The surface under study lies on a bacterial 3,4-dihydroxy-2-butanone-4-phosphate synthase, an enzyme of riboflavin synthesis. The binder covers an edge strand (I14 to T17), a neighboring helix with I42 and Y46, and a greasy patch formed by V131, L132 and the helix carrying A140, D143 and I147. Charged residues, among them D18, D19, K129 and E135, fringe this patch, while M1, I4 and I159 add more hydrophobic surface.

Target sequence: MEEIIKALRNNEIIIVTDDEDRENEADMVCAGENVTGEMINIMAKYARGLICTPIGKNIAKQFDLDMMVQNNTDNHETAFTVSIDHVNTETGISAFERAETIRALADNNTKASDFRRPGHVFPLIAKDKGVLVREGHTEATVDLMRISNLKEIGLCCEIMADDG

The binder is a 68-residue miniprotein. Its first helix faces Y46, its first strand pairs with the target's edge strand, and its fourth helix lies over L132.

Starting binder sequence: TRENLEALARDGFTVNIVTLNMPRGIPAHPEARAVYERARREGLSPEEIAERLAPFLPDLLPVERFRP

Everything here is computed: a structure prediction model, not a laboratory assay, supplies both the poses and the verdicts. Each round mutates the best design so far, which is replaced only when a variant is predicted to bind better.

## Round 1: D11E and P62R

D11E sits in the binder's first helix and P62R in a loop near its end. Binding to the target after this pair is predicted to be reduced, tentatively. D11 hydrogen-bonds to the target's Y46 and rests against it; P62 has no steady contact. The model cannot place the variant confidently, so its contacts cannot be compared. Glutamate keeps the negative charge, and nothing here shows which mutation does the harm. The starting design stays.

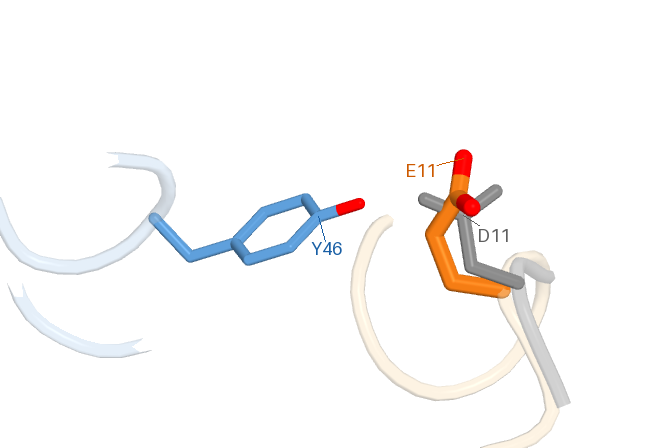
D11E beside the target's Y46, with the old side chain gray, the new one orange and the target blue. Each close-up shows one of several predicted models, with close polar atoms joined by dashes; some don't hold up in repeat predictions, and the text doesn't count them.

## Round 2: L5A and P46L

L5A trims a side chain in helix 1, and P46L changes the start of helix 4. The pair, placed in the best design so far, is predicted to shift binding to the target unfavorably. L5 lies against the target's I15, while P46 only grazes V133. No reliable pose survives for the variant. One likely contributor is alanine's smaller size, which offers I15 less hydrophobic surface, though P46L may share the blame. Neither mutation is kept.

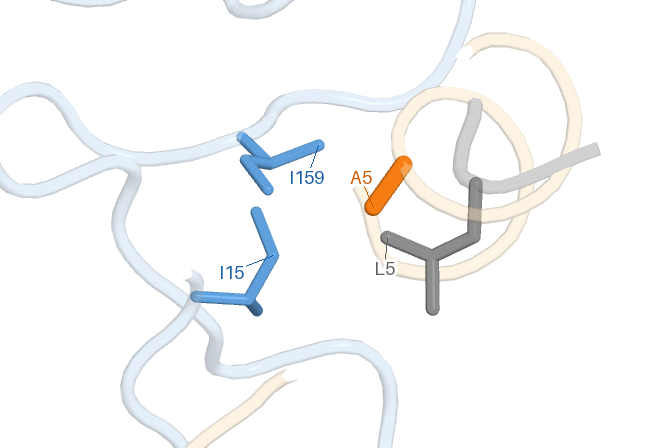
L5A, laid onto the earlier design's pose, near the target's I15 and I159.

## Round 3: T19G and N21Q

T19G falls in the binder's first strand and N21Q in the loop just after it. Should both be made, recognition of the target is predicted to continue essentially unaltered. T19 lightly touches T17, D18 and D19; G19 keeps only the touch on T17. N21 grazes D19, whereas the side chain of Q21 hydrogen-bonds to the backbone of D18 and rests on D19. Elsewhere, L53 loses L132 as L20 and P58 gain contacts, so gains and losses may roughly cancel. The best design so far remains the starting one.

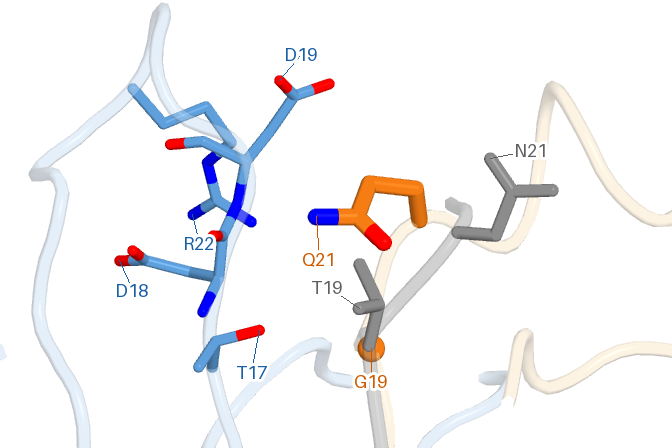
T19G and N21Q near the target's T17, D18, D19 and R22.

## Round 4: T14W and V18H

T14W places a large aromatic ring in the loop before strand 1, and V18H puts a polar ring within the strand. Binding to the target after this pair is predicted to be reduced, tentatively. T14 merely brushes I13. V18 sits on I4, and its backbone pairs with I15 and T17. The variant has no dependable pose. Histidine is bulkier and more polar than valine, probably a poor match for I4, but T14W is not cleared. Both are dropped.

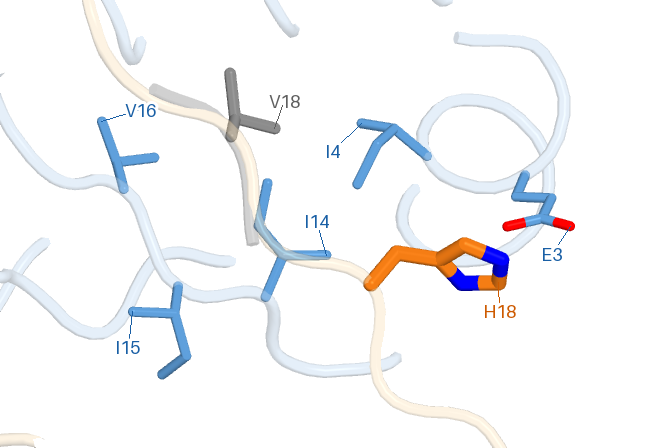
V18H, laid onto the earlier design's pose, near the target's I4, I14, I15 and V16.

## Round 5: M22N and L57Y

M22N changes the start of helix 2, and L57Y changes helix 4. In the best design so far, the pair is predicted to shift binding to the target unfavorably. M22 covers L132 and E135; L57 nestles against L132, D143 and I147. The model gives no trustworthy placement for the replacements. Both bring polarity to a largely hydrophobic patch, a plausible cost, but their effects cannot be separated. The starting design is retained.

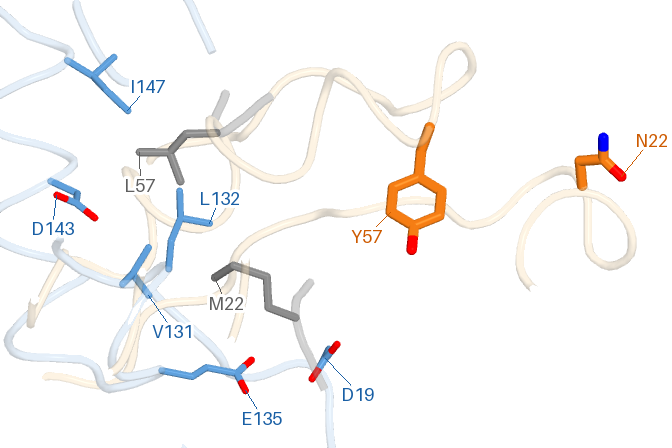
M22N and L57Y, laid onto the earlier design's pose, near the target's V131, L132, E135, D143 and I147.

## Round 6: V15A, L20E and E51L

V15A precedes strand 1, L20E lies within it, and E51L is in helix 4. Should all three be made, recognition of the target is predicted to deteriorate. V15 only skims I15. L20 contacts V16, D18 and A140, and E51 forms a salt bridge with K129. Confidence in the complex is lost. L20E brings a negative charge near D18, while E51L removes the charge that pairs with K129; either could hurt, and the trio leaves their shares unknown. None is carried forward.

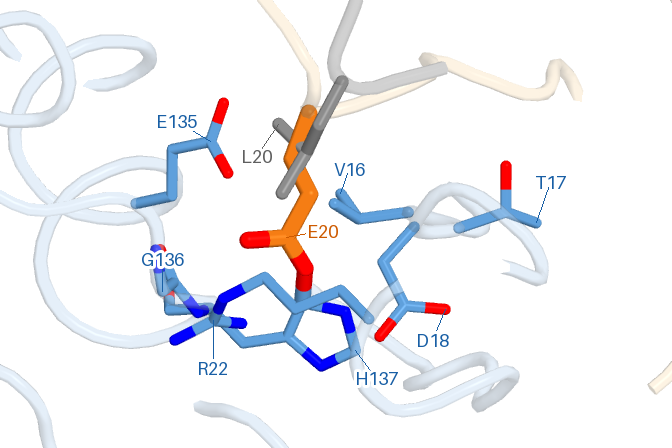
L20E near the target's V16, T17, D18, E135 and H137.

## Round 7: V18F and L57A

V18F enlarges a strand residue, and L57A shortens one in helix 4. Binding to the target after this pair is predicted to be reduced, tentatively. V18 touches I4 while its backbone bonds to I15 and T17; L57 covers L132, D143 and I147. The variant's pose is too uncertain to compare. Alanine presumably leaves L132 and I147 less covered, and phenylalanine may be too large beside I4, but the round separates neither effect. The starting design still leads.

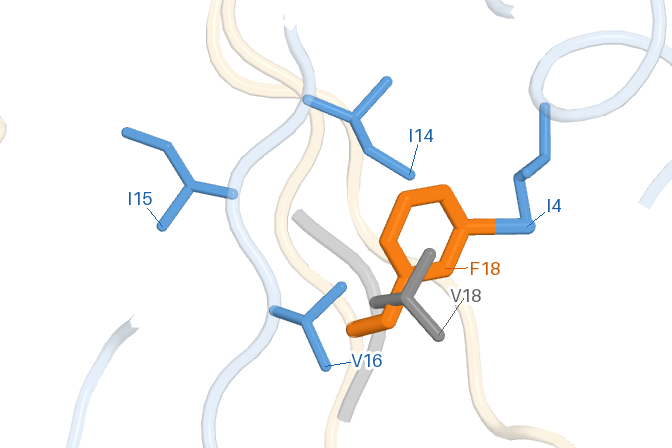
V18F near the target's I4, I14, I15 and V16.

## Round 8: A7G and M22L

A7G removes a methyl group from helix 1, and M22L swaps one hydrophobic side chain for another in helix 2. The pair, placed in the best design so far, is predicted to shift binding to the target favorably, and by a large margin. A7 rests on Y46, which G7 only brushes. L22 keeps L132 and E135, adds V131, and gains a hydrogen bond from its own backbone to E135. L57 also reaches V131. Leucine's hydrophobic side chain suits V131 and L132, a likely help, though A7G came with it. Both mutations are kept, making this the best design so far.

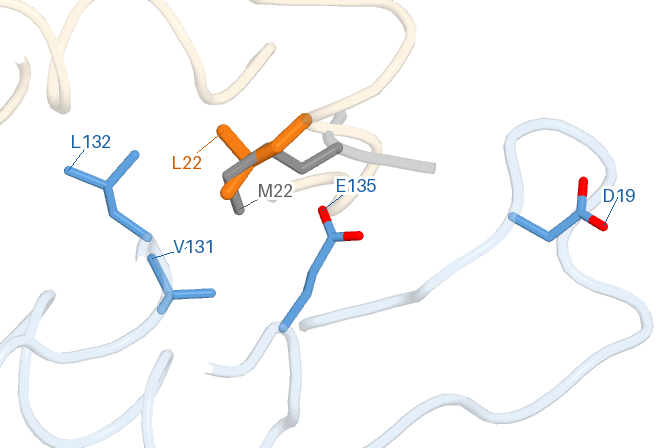
M22L near the target's V131, L132 and E135.

## Round 9: L5A and L22K

L5A returns in helix 1, this time beside L22K in helix 2. Should both be made, recognition of the target is predicted to deteriorate greatly. L5 covers I15, while L22 sits among V131, L132 and E135. No firm pose remains. Lysine could attract E135, but its charge is probably ill suited to V131 and L132; L5A also removes hydrophobic surface, so the blame stays shared. The round 8 design stands.

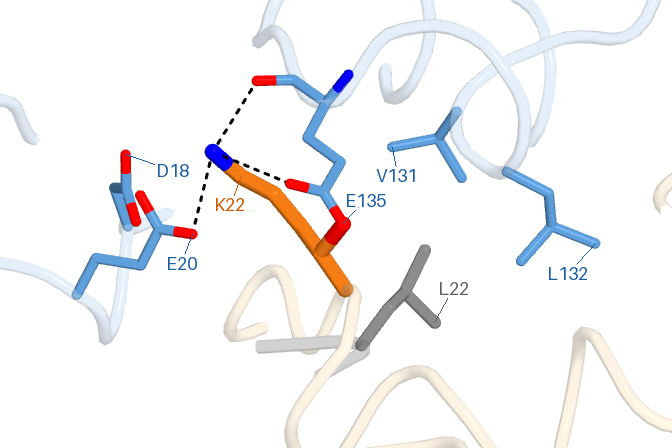
L22K near the target's V131, L132, E135, D18 and E20.

## Round 10: N4M, I17F and V63L

N4M lies in helix 1, I17F in strand 1 and V63L in strand 2. Binding to the target after these three is predicted to be much reduced, tentatively. The side chain of N4 hydrogen-bonds to the backbone of Y46 and also touches I159. I17 meets I15 and R22, and V63 meets M1 and I4. The model cannot settle the new complex. Methionine cannot replace asparagine's side-chain hydrogen bond, one possible cause among three mutations. All are set aside.

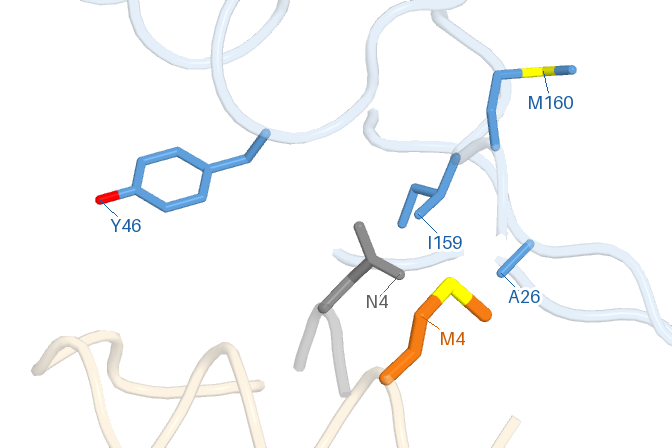
N4M near the target's A26, Y46, I159 and M160.

## Round 11: L20F, L22N and V63F

L20F is in strand 1, L22N in helix 2 and V63F in strand 2. In the best design so far, the three are predicted to shift binding to the target strongly in the wrong direction. Here the pose holds. F20 spreads over more of the target than L20, adding T17, D18, V131 and G136. N22, however, keeps no steady contact where L22 had V131, L132 and E135, and F63 exchanges M1 for the target's E3. The loss at position 22 probably matters, since small, polar asparagine suits a greasy patch poorly. The round 8 design is unchanged.

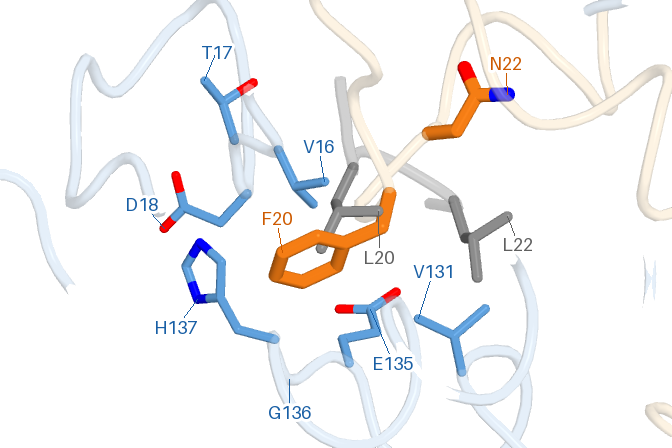
L20F and L22N near the target's V16, V131, L132's neighbor G136, E135 and H137.

## Round 12: A54V, L61I and F66P

A54V is in helix 4, while L61I and F66P are in loops toward the binder's end. Should these be made, recognition of the target is predicted to deteriorate greatly. A54 grazes L132, L61 sits on M1, and F66 lightly meets R22. The variant lacks a confident placement. Leucine and isoleucine are similarly hydrophobic, so the old contacts do not explain so large a drop. None of the three is adopted.

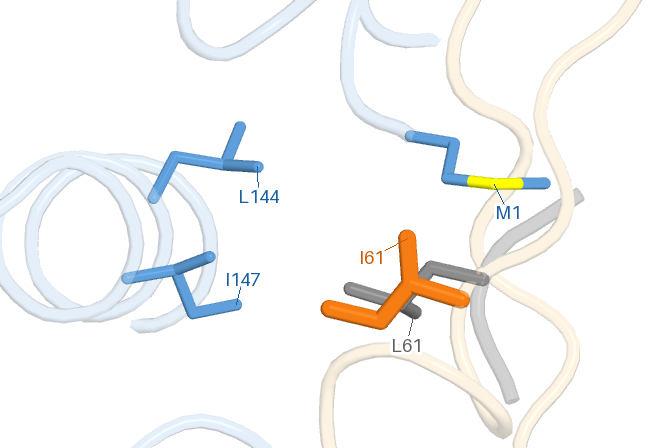
L61I near the target's M1, L144 and I147.

## Round 13: N16V and L20I

Both mutations lie in strand 1, N16V near its start and L20I near its end. Binding to the target after this pair is predicted to be reduced, tentatively. V16 retains the backbone bond to I15 and adds contacts with the target's E3 and I4. I20 keeps V16, E135 and A140 on the target but lets go of H137, while its backbone gains a bond to D19. These contacts look no poorer overall, so they do not account for the decline. The round 8 design continues.

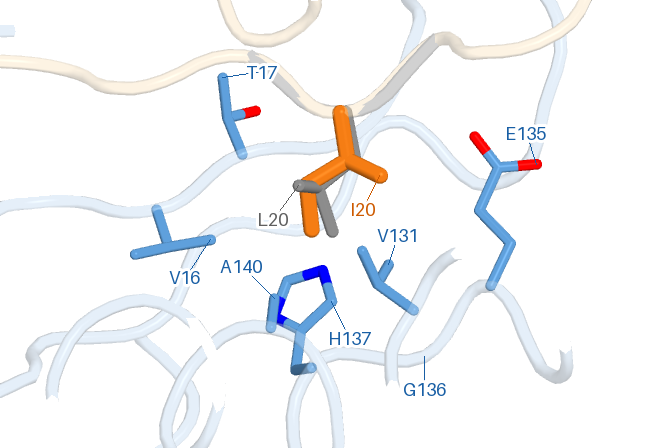
L20I near the target's V16, T17, E135, H137 and A140.

## Round 14: V18I, I26W and A50V

V18I is in strand 1, I26W in helix 2 and A50V in helix 4. The trio, placed in the best design so far, is predicted to shift binding to the target unfavorably and by a wide margin. V18 contacts I4, I26 brushes L132, and A50 lies against L132. The predicted complex is no longer dependable. All three side chains grow, so crowding is a reasonable suspicion, but not one that singles out a culprit. All three are discarded.

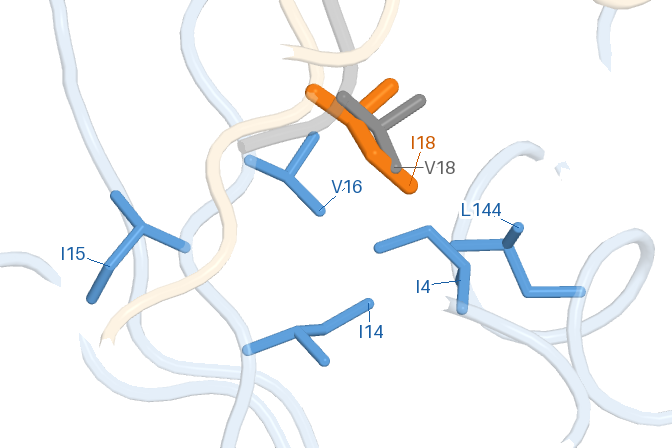
V18I near the target's I4, I14, I15, V16 and L144.

## Round 15: T1A and D11E

T1A alters the binder's first residue, and D11E returns in helix 1. Should both be made, recognition of the target is predicted to improve greatly. T1 rests on I159, which A1 touches only lightly, along with E23. E11 preserves D11's hydrogen bond and contact with Y46, as expected for an equally charged side chain, but F13 loses Y46. The contacts therefore do not explain the size of the gain. Both mutations join A7G and M22L in the new best design so far.

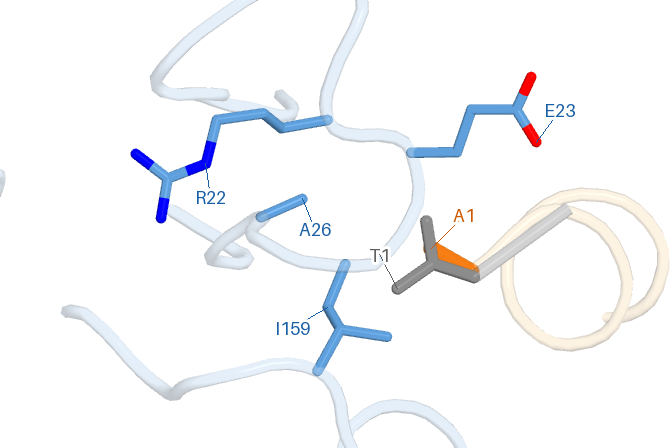
T1A near the target's R22, E23, A26 and I159.

## Round 16: A1S and V18L

A1S changes the first residue again, and V18L enlarges a strand side chain. Binding to the target after this pair is predicted to be much reduced, tentatively. S1 still brushes I159 but not E23. L18 keeps I4 and its backbone bonds to I15 and T17, and also reaches L144. Nearby, L20 trades V16 for V131, and V63 loses M1. Leucine's extra bulk may disturb these neighbors, though A1S could contribute. The round 15 design remains best.

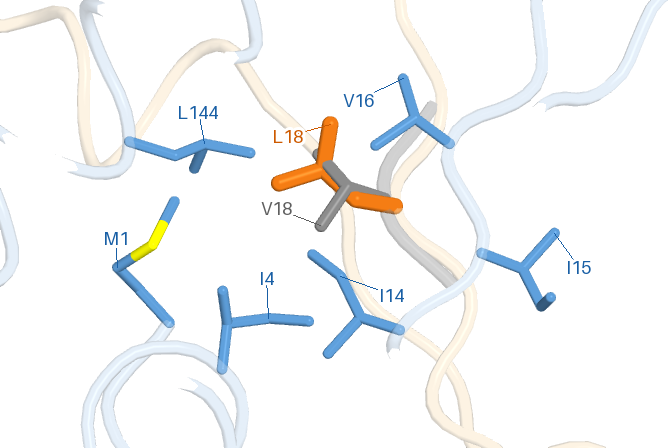
V18L near the target's I4, I14, I15, V16 and L144.

## Round 17: L8I and R24W

L8I reshapes a hydrophobic side chain in helix 1, and R24W replaces a charged one in helix 2. In the best design so far, the pair is predicted to shift binding to the target sharply for the worse. I8 keeps M28 and adds Y46 and I159. W24 still touches E20 but cannot form the salt bridge R24 had with it, and N4 loses its hydrogen bond to the backbone of Y46. Losing a positive charge on this acidic fringe is a likely cost, although L8I is not ruled out. Neither is kept.

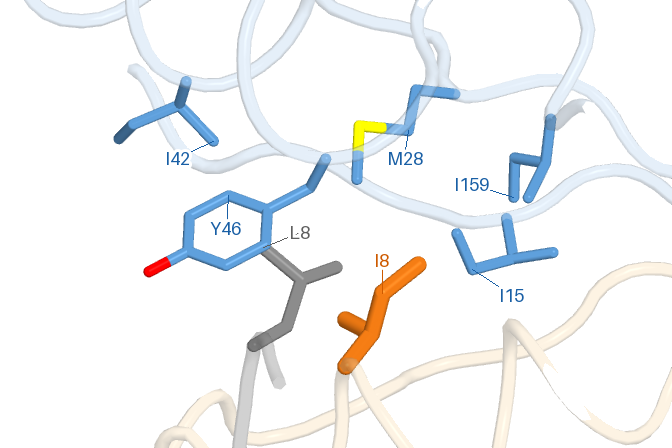
L8I near the target's I15, M28, I42, Y46 and I159.

## Round 18: L5I, N16Y and P27E

L5I is in helix 1, N16Y in strand 1 and P27E in helix 2. Should these be made, recognition of the target is predicted to improve. I5 holds I15 and adds I159. Y16 keeps the backbone bond to I15 and now lies against the target's E3; position 27 has no steady target contact before or after. E11 also gains I42, while L20 loses V16. The larger side chain at position 16 plausibly helps by covering more of the target, but the three arrive together. All are carried forward in the new best design so far.

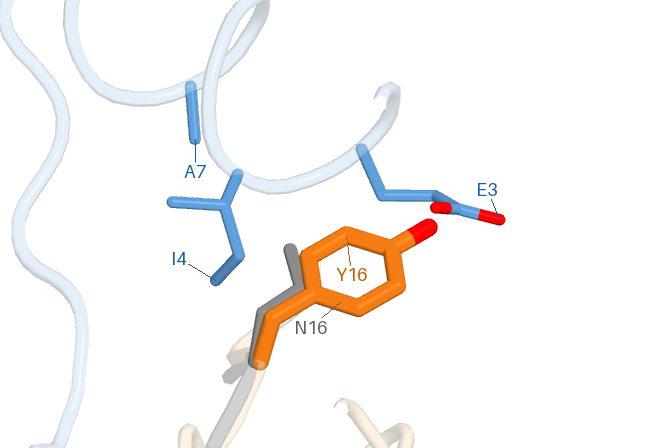
N16Y near the target's E3, I4 and A7.

## Round 19: A1R, N4I and L20I

A1R changes the first residue, N4I helix 1 and L20I strand 1. Binding to the target after this trio is predicted to be much reduced, tentatively. R1 leaves I159 to hydrogen-bond with N24 and contact E25 and A26. I4 still touches I159 and now Y46, but loses the side-chain hydrogen bonds N4 made to the backbone of Y46 and M160. I20 regains V16 and H137 but gives up V131 and G136. Isoleucine's inability to replace those hydrogen bonds is a probable cost, not an isolated one. The round 18 design is unchanged.

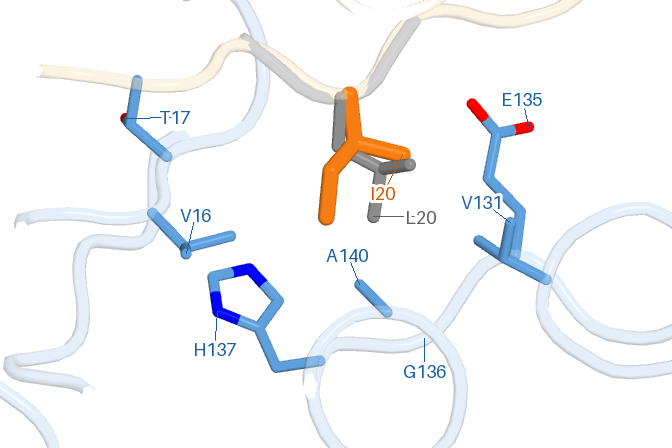
L20I near the target's V16, V131, E135, H137 and A140.

## The best design overall

The round 18 design finishes as the overall best, with predicted binding far better than the start and a confident modeled interface. It carries T1A, L5I, A7G, D11E, N16Y, M22L and P27E.

Final binder sequence: ARENIEGLAREGFTVYIVTLNLPRGIEAHPEARAVYERARREGLSPEEIAERLAPFLPDLLPVERFRP

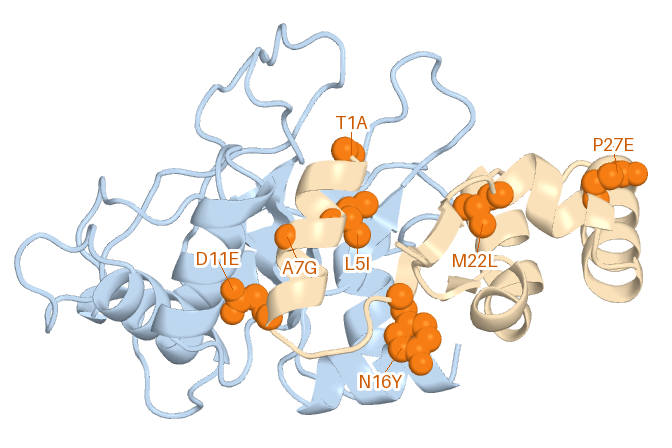
The whole final complex, with the target pale blue, the binder pale orange and the side chains that differ from the start as orange spheres.

## What this target wants from a binder

The predictions favor a hydrophobic core with polar and charged residues at chosen points. Leucine at 22 and 57 covers V131 and L132; polar replacements at either position, and alanine at 57, appear only in weaker variants. Leucine at 20 also looks safest, since glutamate, phenylalanine and isoleucine all came in losing combinations. Position 5 favors leucine or isoleucine against I15, not alanine.

Valine at 18 is worth keeping: every substitute tried was larger, and every one came in a variant predicted to bind worse. At 16, tyrosine appears in a winning combination and valine in a losing one, though both add contacts.

At 4, asparagine's hydrogen bonds to the target's backbone seem worth more than added grease. An acid at 11 suits Y46; glutamate appeared in both a losing and a winning pair, so its partners matter. Arginine at 24 answers the acidic D19 and E20, and glutamate at 51 pairs with K129.

Avoid burying charge against V131 and L132, adding bulk at 18, or giving up these charge pairs. Since every round combined mutations, these are leanings rather than isolated effects, and whether any of these designs really binds remains unknown.